# Fitting a nanobody to the RelE toxin from Cohnella

The target is RelE, the mRNA-degrading endonuclease of the RelBE toxin-antitoxin system from Cohnella.

Target sequence: MYSVRFSSKRVEKEVKCLEKKDRVIAEAVFEELMKEPRPAKYQYEQLLCNSVVKKLKAGRVRIFYMINENLKEIVVGRVCYRTSNTYQCEPSSWFRGVVA

Starting nanobody, with residues numbered sequentially along the chain: QVQLQESGGGLVQAGGSLRLSCVASGRPLFLFANVWFRQAPGKERKFVAAIEGEDIKYAESVKGRFTISRDNAKNTVHLQMNSLKPEDTAVYYCHSSGIFTGVEYWGKGTQVTVSS

The predicted pose of the binder on its target:
């Protein structure tokens, strides 16, 4: 079973900014990632700028995370709603100081 | 559904140590702010220590003597109580509040008695 953590307090704030029903969806994703870091239940979108960052789609919620296989750890680096320009951000800033 | 069960209470002489545990079932404690409260007979329930993510807080009366920690693999919150005093005698309660949902859960409490 994997542990889940946020890369920083910013991510916690991103989840708190979701509507209540979407916060419940995000929590369900985090619980699933603890069981299976690559869940078949959710769809993925290719992240062209960073191959180690996983992008998971759950309804209108997007969750970006990395897997540390050695530590059995999931690091969540961003949580947001779907946007038309999901590729323009800087994934390295979301995971500053995190080793995959 | 979260169920909280405290353990580790008991009788100890002043200056001794106890380690309380709160085991959660149903959902990962990572999603919750976890708090220890205590209640002495005839008094109001008082805050002791809290852990939310990596943020830790203590009541002034226990700083330096008590340590709160969380073991995510065992889904357990601990309270290490050192240098115990008779004034620490109380029922200790585990409390969890959903960080994102606000849902609250309480344990049934565990008695700590410190003799002089």
């Amino acid at each position: 079973m994997y542990s889940v953590r946020f890369s920083s307090k910013r991510v916690e704030k991103e989840v708190k900014c979701l509507e209540k029903k979407d916060r419940v969806i995000a929590e369900a994703v985090f619980e699933e990632l603890m069981k299976e870091p690559r869940p078949a239940k959710y769809q993925y979108e290719q992240l062209l700028c960073n191959s180690v960052v996983k992008k998971l789609k759950a309804g209108r919620v997007r969750i970006f995370y990395m897997i540390n296989e050695n530590l059995k750890e999931i690091v969540v680096g961003r949580v947001c709603y779907r946007t038309s320009n999901t590729y323009q951000c800087e994934p390295s800033s979301w995971f500053r100081g995190v080793v995959a | 559904q979260v169920q909280l069960q405290e353990s580790g209470g008991g009788l100890v002489q002043a200056g001794g140590s106890l380690r309380l545990s709160c085991v959660a079932s149903g959902r990962p404690l990572f999603l919750f702010a976890n708090v220890w409260f205590r209640q002495a007979p005839g008094k109001e329930r008082k805050f002791v220590a809290a852990i939310e993510g990596e943020d830790i807080k203590y009541a002034e009366s226990v700083k330096g003597r008590f340590t709160i920690s969380r073991d995510n693999a065992k889904n357990t919150v601990h309270l290490q109580m050192n240098s115990l005093k008779p004034e620490d005698t109380a029922v200790y309660y585990c409390h969890s509040s959903g960080i994102f949902t606000g849902v609250e859960y309480w344990g049934k409490g565990t008695q700590v008695t410190v003799s002089s």

Every structure here is a computed model and every verdict on binding is inferred from such models; nothing was measured.

## CDR1, CDR2 and CDR3 on the target surface

Trial 1 combines three mutations: serine in place of Phe30 in CDR1, leucine in place of Ile56 in CDR2, and serine in place of Gly98 in CDR3. If the binder takes on all three, its engagement with the target will likely be greatly enhanced, so they are carried forward together as the current lead. In the starting design, the binder's Phe30 packs against Val4 and Phe30 of the target. Ser30 instead uses its side chain to hydrogen-bond the backbone of target Val4, while Ser98 gains a hydrogen bond to target Glu27. Residue 56 has no lasting contact either before or after. The whole pose also shifts: Leu31 leaves target Glu27 and Glu31 for Val4 and Arg5, Pro28 reaches Val4, and Glu52 loses its salt bridge with Lys16. A likely reason for the gain is that small polar side chains add hydrogen bonds while the greasy Leu31 finds a more suitable surface, but the three mutations cannot be credited separately.

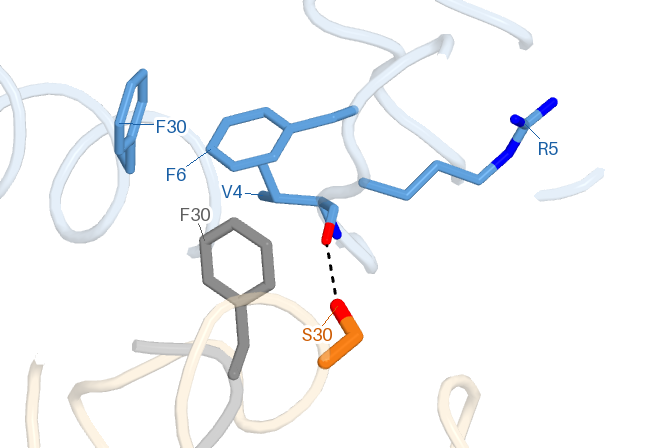
Serine in place of the binder's Phe30, with the old side chain in gray, the new one in orange, and target residues Val4, Arg5, Phe6 and Phe30 in blue. Dashes in these pictures mark polar contacts in a single prediction; some don't hold up in repeat predictions, and the text doesn't count them.

## CDR1 against Val4, Phe30 and their neighbors

Trial 2 puts asparagine in place of Gly26, valine in place of Pro28 and glutamate in place of Leu31. It is this CDR1 trio that is being evaluated, and the resulting binder is predicted to be a far looser binder of the target than the current lead, which stays as it was. In the lead, Gly26 only brushes target Glu31 and Met34, Pro28 packs against Val4, Phe30, Glu31 and Met34, and Leu31 sits against Val4, Arg5, Phe6 and Phe30. The variant does not settle into a pose that can be trusted, so its new contacts cannot be read. Putting a charged side chain among hydrophobic neighbors is one plausible cause, though the trial does not say which mutation does the damage.

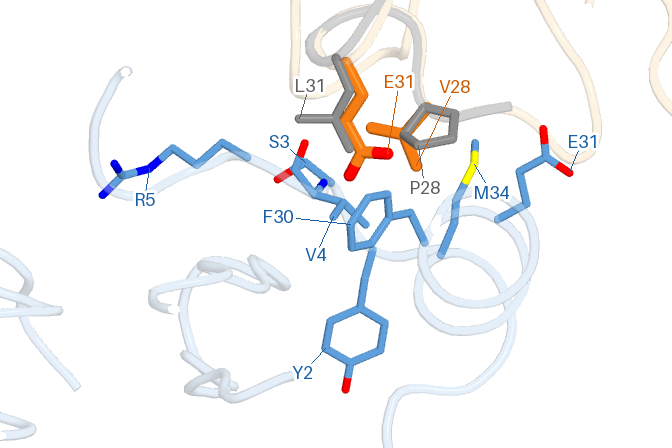
Glutamate in place of Leu31 and valine in place of Pro28, laid onto the earlier design's pose near target residues Val4, Arg5, Phe30, Glu31 and Met34.

Trial 3 tests glutamate in place of Leu31 by itself. What this mutation does, basically, is sharply reduce predicted binding, and the current lead is kept. Leu31 is the residue lying against target Val4, Arg5, Phe6 and Phe30, and with glutamate there the model again finds no reliable placement. The likely reason is that a negative charge is a poor match for Val4, Phe6 and Phe30; the positive charge of nearby Arg5 does not appear to compensate. This single change is enough to account for a loss as severe as that of the previous trio, though it does not clear the other two mutations.

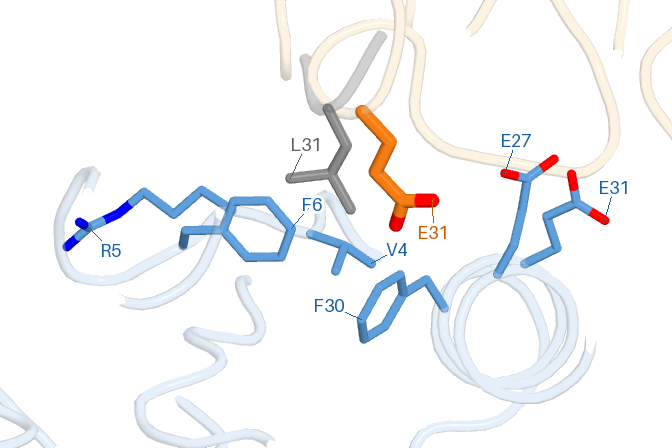
Glutamate in place of Leu31, laid onto the earlier design's pose beside target residues Val4, Arg5, Phe6 and Phe30.

## CDR1 and CDR3 changed together

Trial 4 brings in isoleucine for Leu29, phenylalanine for Leu31 and methionine for Ile99. When you put these three into the binder, predicted affinity for the target falls steeply, and the lead is unchanged. Leu29 makes no lasting contact with the target, Leu31 packs as before, and Ile99 in CDR3 lies against target Glu12 and Lys16. All three replacements are hydrophobic, so a loss of greasy character is not an obvious explanation. A change of size or shape may be what the interface cannot absorb, but with no dependable pose the blame cannot be divided.

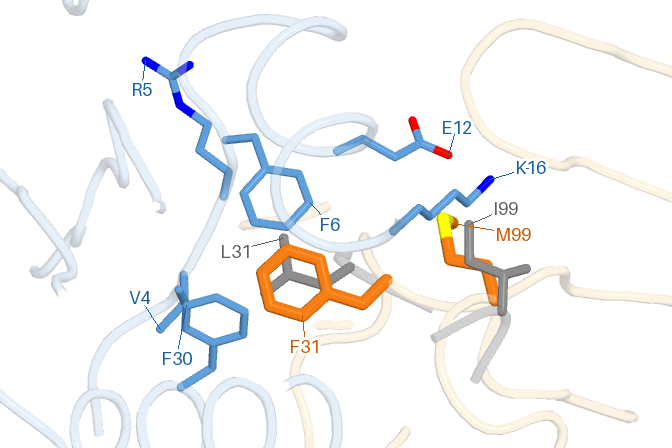
Phenylalanine in place of Leu31 and methionine in place of Ile99, near target residues Val4, Phe6, Phe30, Glu12 and Lys16.

Trial 5 sets alanine in place of Pro28, histidine in place of Ser98 and serine in place of Thr101. If the binder takes on this set, its engagement with the target will likely be badly impaired, so none of it is kept. Pro28 packs against target Val4, Phe30, Glu31 and Met34. Ser98 hydrogen-bonds Glu27, and Thr101 does the same while also packing against Arg23, Val24 and Glu27. The new contacts are not resolved. Alanine and serine are both smaller than the residues they replace, so lost packing may contribute, but the three effects remain entangled.

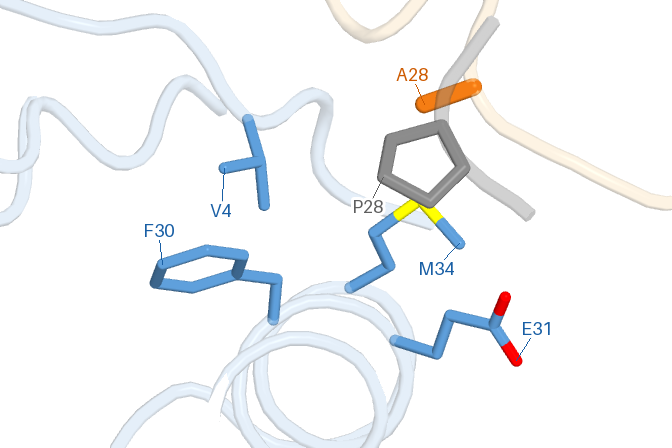
Alanine in place of Pro28, near target residues Val4, Phe30, Glu31 and Met34.

## Pro28 and Arg27 in CDR1

Trial 6 changes one residue, with isoleucine in place of Pro28. It is this mutation alone that is being evaluated, and the resulting binder is predicted to be a far looser binder of the target than the current lead, which remains in place. Isoleucine is hydrophobic and no smaller than proline, so it might be expected to keep the packing on Val4, Phe30, Glu31 and Met34. Instead, the model loses its confident placement. The inference is that proline's rigidity matters here, perhaps by holding CDR1 in a suitable shape, and not just its greasy surface.

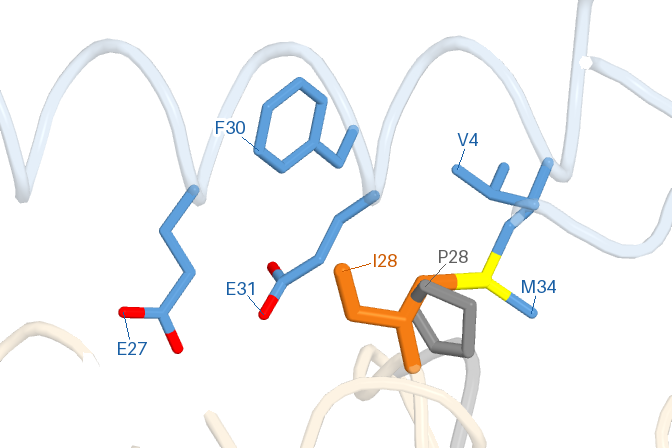
Isoleucine in place of Pro28, near target residues Val4, Phe30, Glu31 and Met34.

Trial 7 puts lysine in place of Arg27. What this mutation does, basically, is reduce predicted binding, a plain loss but not a collapse, and Arg27 stays. In the lead, Arg27 forms salt bridges with both Glu27 and Glu31 of the target. Lys27 keeps the one to Glu31 and packs against that residue, but gives up Glu27. Nearby, Pro28 loses its hold on Val4, and Leu31 loses Val4 and Arg5. Both side chains are positively charged, so charge alone is not the issue; arginine's broader charged group is probably better suited to serving two acids at once.

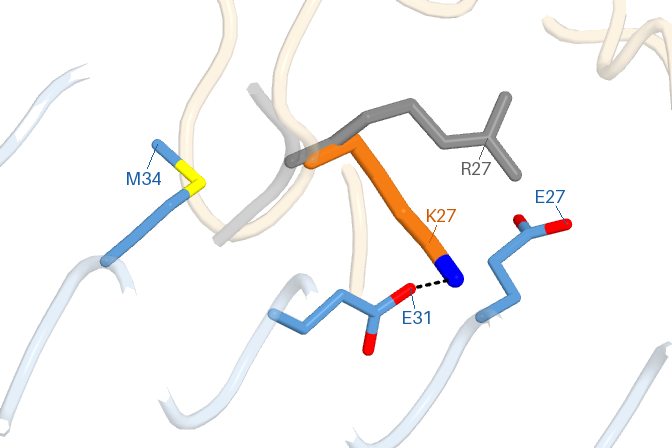
Lysine in place of Arg27, near target residues Glu27, Glu31 and Met34.

## From CDR1 across to Phe100, Thr101 and Val103

Trial 8 introduces arginine for Gly26, valine for Pro28 and tyrosine for Phe100. When you put these into the binder, predicted affinity for the target drops a long way, and the lead carries on unaltered. Phe100, in CDR3, packs against target Phe6, Glu12, Val15, Lys16 and Arg23, and its backbone hydrogen-bonds Arg23. Tyrosine preserves the aromatic ring but adds a polar hydroxyl, which may fit poorly beside Phe6 and Val15. That is only one candidate, since Pro28 is lost as well and Gly26 becomes a large charged residue.

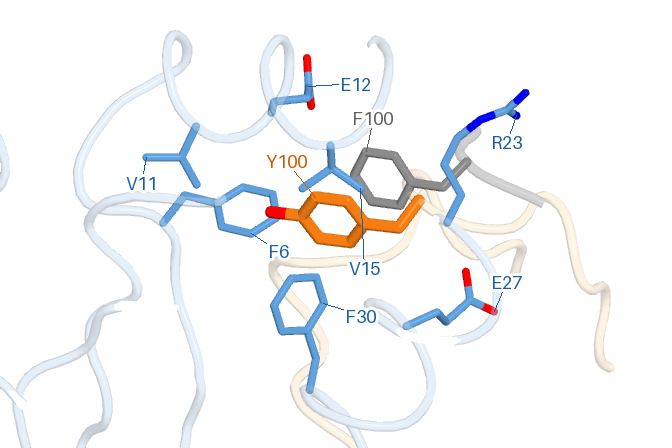
Tyrosine in place of Phe100, laid onto the earlier design's pose near target residues Phe6, Glu12, Val15 and Arg23.

Trial 9 combines leucine in place of Ser30, glutamate in place of Leu31 and valine in place of Thr101. If the binder takes on this combination, its engagement with the target will likely be severely impaired, and the lead is retained. Ser30 gives up a side chain that hydrogen-bonds the backbone of target Val4, and Thr101 gives up the hydroxyl behind its bond to Glu27. Glutamate at position 31 was already enough to cause a large predicted loss by itself, so this result says little about the other two.

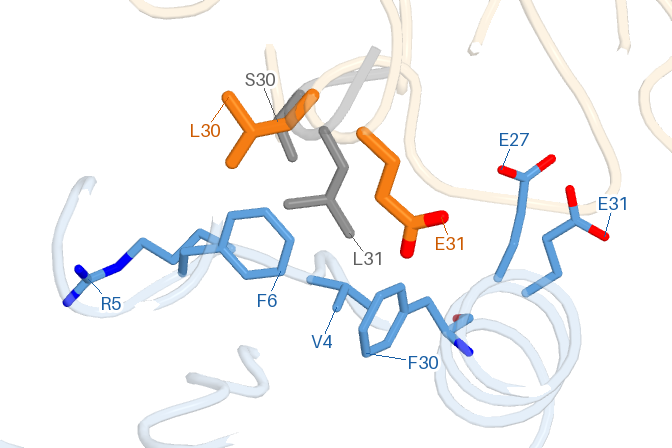
Glutamate in place of Leu31 and leucine in place of Ser30, laid onto the earlier design's pose near target residues Val4, Arg5, Phe6 and Phe30.

Trial 10 stays within CDR3: glycine in place of Ser98, tyrosine in place of Thr101 and alanine in place of Val103. It is this trio that is being evaluated, and the resulting binder is predicted to be a much looser binder of the target than the current lead, which is kept. Glycine has no side chain with which to hydrogen-bond target Glu27. Tyrosine is far bulkier than the threonine that packs against Arg23, Val24 and Glu27, so crowding is a reasonable suspicion. Val103 touches Glu27 only lightly. The separate contributions are unknown.

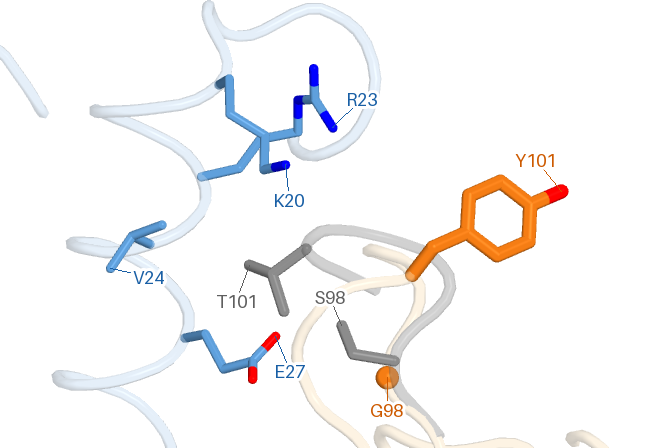
Tyrosine in place of Thr101 and glycine in place of Ser98, laid onto the earlier design's pose near target residues Arg23, Val24 and Glu27.

## CDR3 and CDR2 near Glu27, Glu12 and Lys16

Trial 11 places isoleucine at Val103. What this mutation does, basically, is leave predicted binding about as it was, and the lead keeps its valine. Val103 has only a slight contact with target Glu27, and so does Ile103. A slightly larger hydrophobic side chain at the margin of the contact seems to have little to gain or lose.

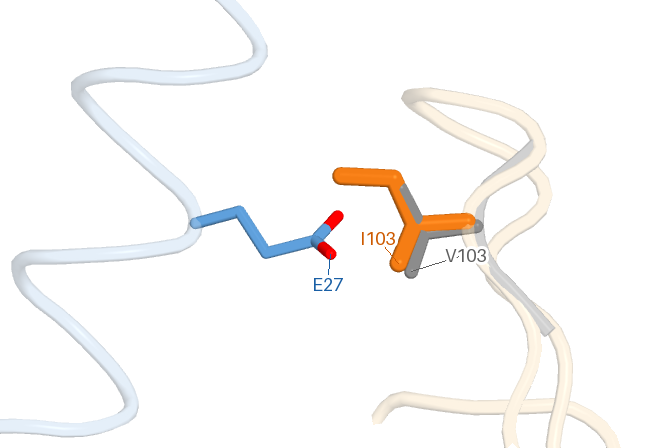
Isoleucine in place of Val103, near target residue Glu27.

Trial 12 puts glutamine in place of Ile99. When you put this mutation into the binder, predicted affinity for the target rises clearly, and the glutamine is carried forward in a new current lead. Ile99 packed against target Glu12 and Lys16. Gln99 still packs against Lys16 but now hydrogen-bonds Glu12. The probable advantage is polarity: an amide can satisfy a charged neighbor where a purely greasy side chain cannot. The gain comes even though Asn75, in the framework, loses its packing against target Met34.

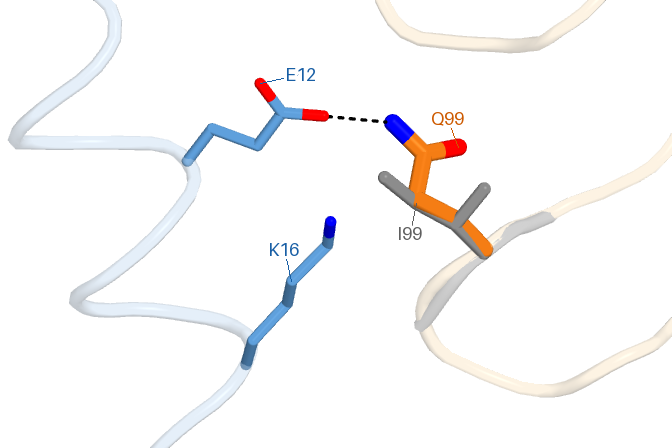
Glutamine in place of Ile99, near target residues Glu12 and Lys16.

Trial 13 tests asparagine in place of Gly53 in CDR2. If the binder takes on this mutation, its engagement with the target will likely be preserved at about the same level, so the lead does not change. Gly53 has no lasting contact, whereas Asn53 hydrogen-bonds target Glu12. That extra bond brings no predicted benefit, perhaps because Gln99 already gives Glu12 a polar partner.

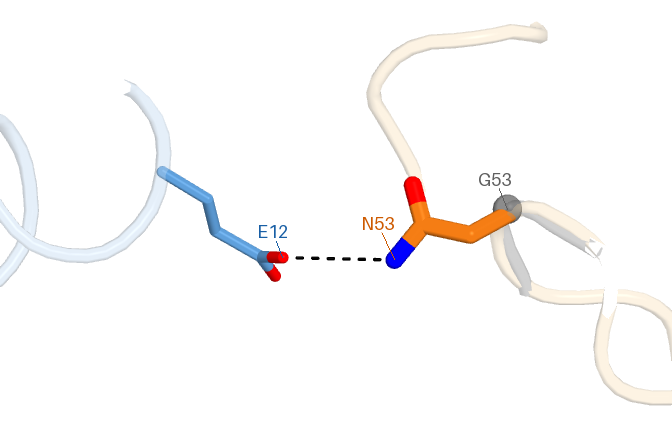
Asparagine in place of Gly53, near target residue Glu12.

## Leu31, Phe100 and the residues around them

Trial 14 joins phenylalanine in place of Leu31 to glycine in place of Ser98 and serine in place of Thr101. It is this combination that is being evaluated, and the resulting binder is predicted to be a far looser binder of the target than the current lead, which holds its place. The mutations disturb Leu31's packing against Val4, Arg5, Phe6 and Phe30 and, across in CDR3, the hydrogen bonds that Ser98 and Thr101 make to Glu27. Size changes at 31 and the missing side chain at 98 could both hurt, but the model's pose is too uncertain to separate them.

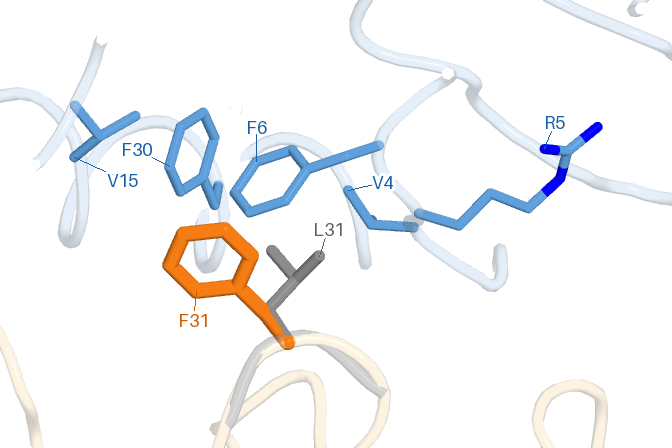
Phenylalanine in place of Leu31, laid onto the earlier design's pose near target residues Val4, Arg5, Phe6 and Phe30.

Trial 15 places valine at both Pro28 and Ser30, and glutamate at Phe100. What this set does, basically, is cut predicted binding heavily, and nothing is carried forward. Glutamate replaces an aromatic ring that packs against target Phe6 and Val15, and it brings a negative charge close to Glu12. Lys16 and Arg23 are also near, so the charges are not all unfavorable, but the lost hydrophobic packing may outweigh them. Valine at 30 also cannot make serine's side-chain hydrogen bond to Val4, so the fault is shared among unresolved suspects.

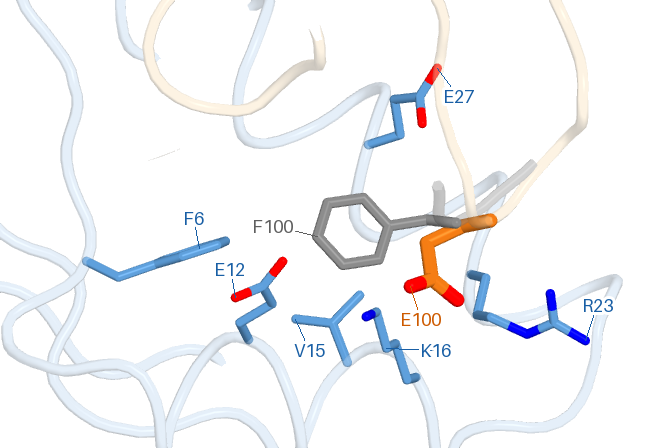
Glutamate in place of Phe100, laid onto the earlier design's pose near target residues Phe6, Glu12, Val15, Lys16 and Arg23.

Trial 16 isolates phenylalanine in place of Leu31. When you put this mutation into the binder, predicted affinity for the target falls by a large margin, and leucine stays. Phenylalanine is hydrophobic too, yet the model loses confidence in how the binder sits against Val4, Arg5, Phe6 and Phe30. The larger, flat ring probably does not fit where leucine does. This mutation alone can therefore explain heavy losses in the combinations that included it, without clearing its companions.

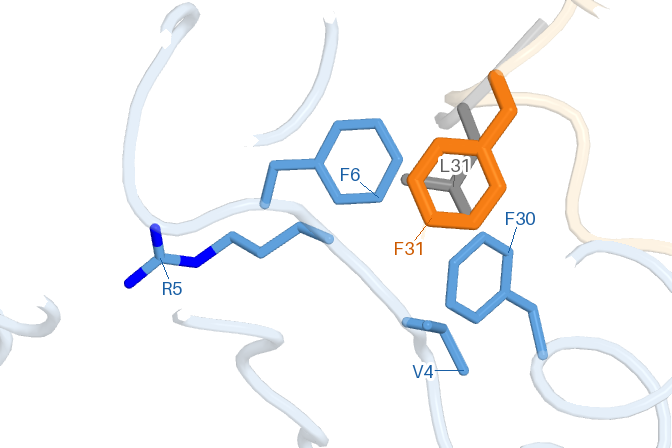
Phenylalanine in place of Leu31, near target residues Val4, Arg5, Phe6 and Phe30.

## The final complex

The best design overall is the lead from trial 12, carrying Ser30, Leu56, Ser98 and Gln99. It is predicted to bind far better than the starting nanobody, with moderate confidence in its modelled interface.

Final nanobody: QVQLQESGGGLVQAGGSLRLSCVASGRPLSLFANVWFRQAPGKERKFVAAIEGEDLKYAESVKGRFTISRDNAKNTVHLQMNSLKPEDTAVYYCHSSSQFTGVEYWGKGTQVTVSS

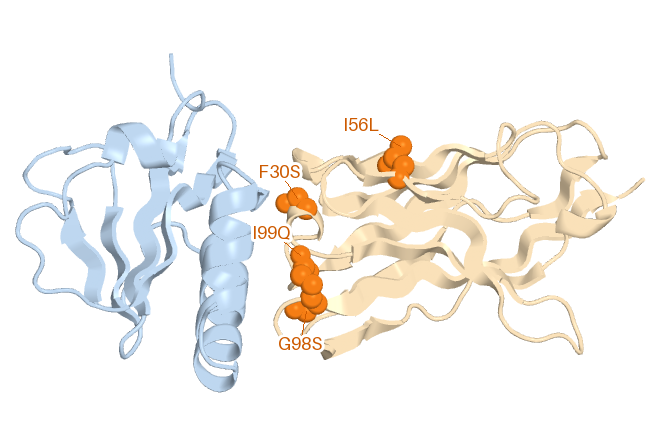
The whole final complex, with the target in pale blue, the binder in pale orange, and the side chains that differ from the start shown as orange spheres.

## What this target wants from a binder

The predictions favor a compact hydrophobic residue at binder position 31, facing target Val4, Arg5, Phe6 and Phe30. Leucine suits it; glutamate and phenylalanine each fail alone. Position 28 favors proline: isoleucine fails alone, and alanine and valine appear only in losing combinations. Position 27 favors arginine over lysine, facing the acids Glu27 and Glu31.

In CDR3, position 99 favors a polar side chain that can bond Glu12 while resting on Lys16, and glutamine does this better than isoleucine. Phe100 looks worth keeping for its packing around Phe6 and Val15, and Thr101 for its contacts with Arg23, Val24 and Glu27, but their replacements were tried only alongside other mutations. The same doubt applies to serine at 30 and 98, whose hydrogen bonds arrived together in a successful set.

Positions 53 and 103 look tolerant of the single changes tried, and an added hydrogen bond at 53 brings no predicted gain. What the predictions advise against is acid or extra bulk at position 31, and trading away Pro28 on the assumption that any greasy residue will do.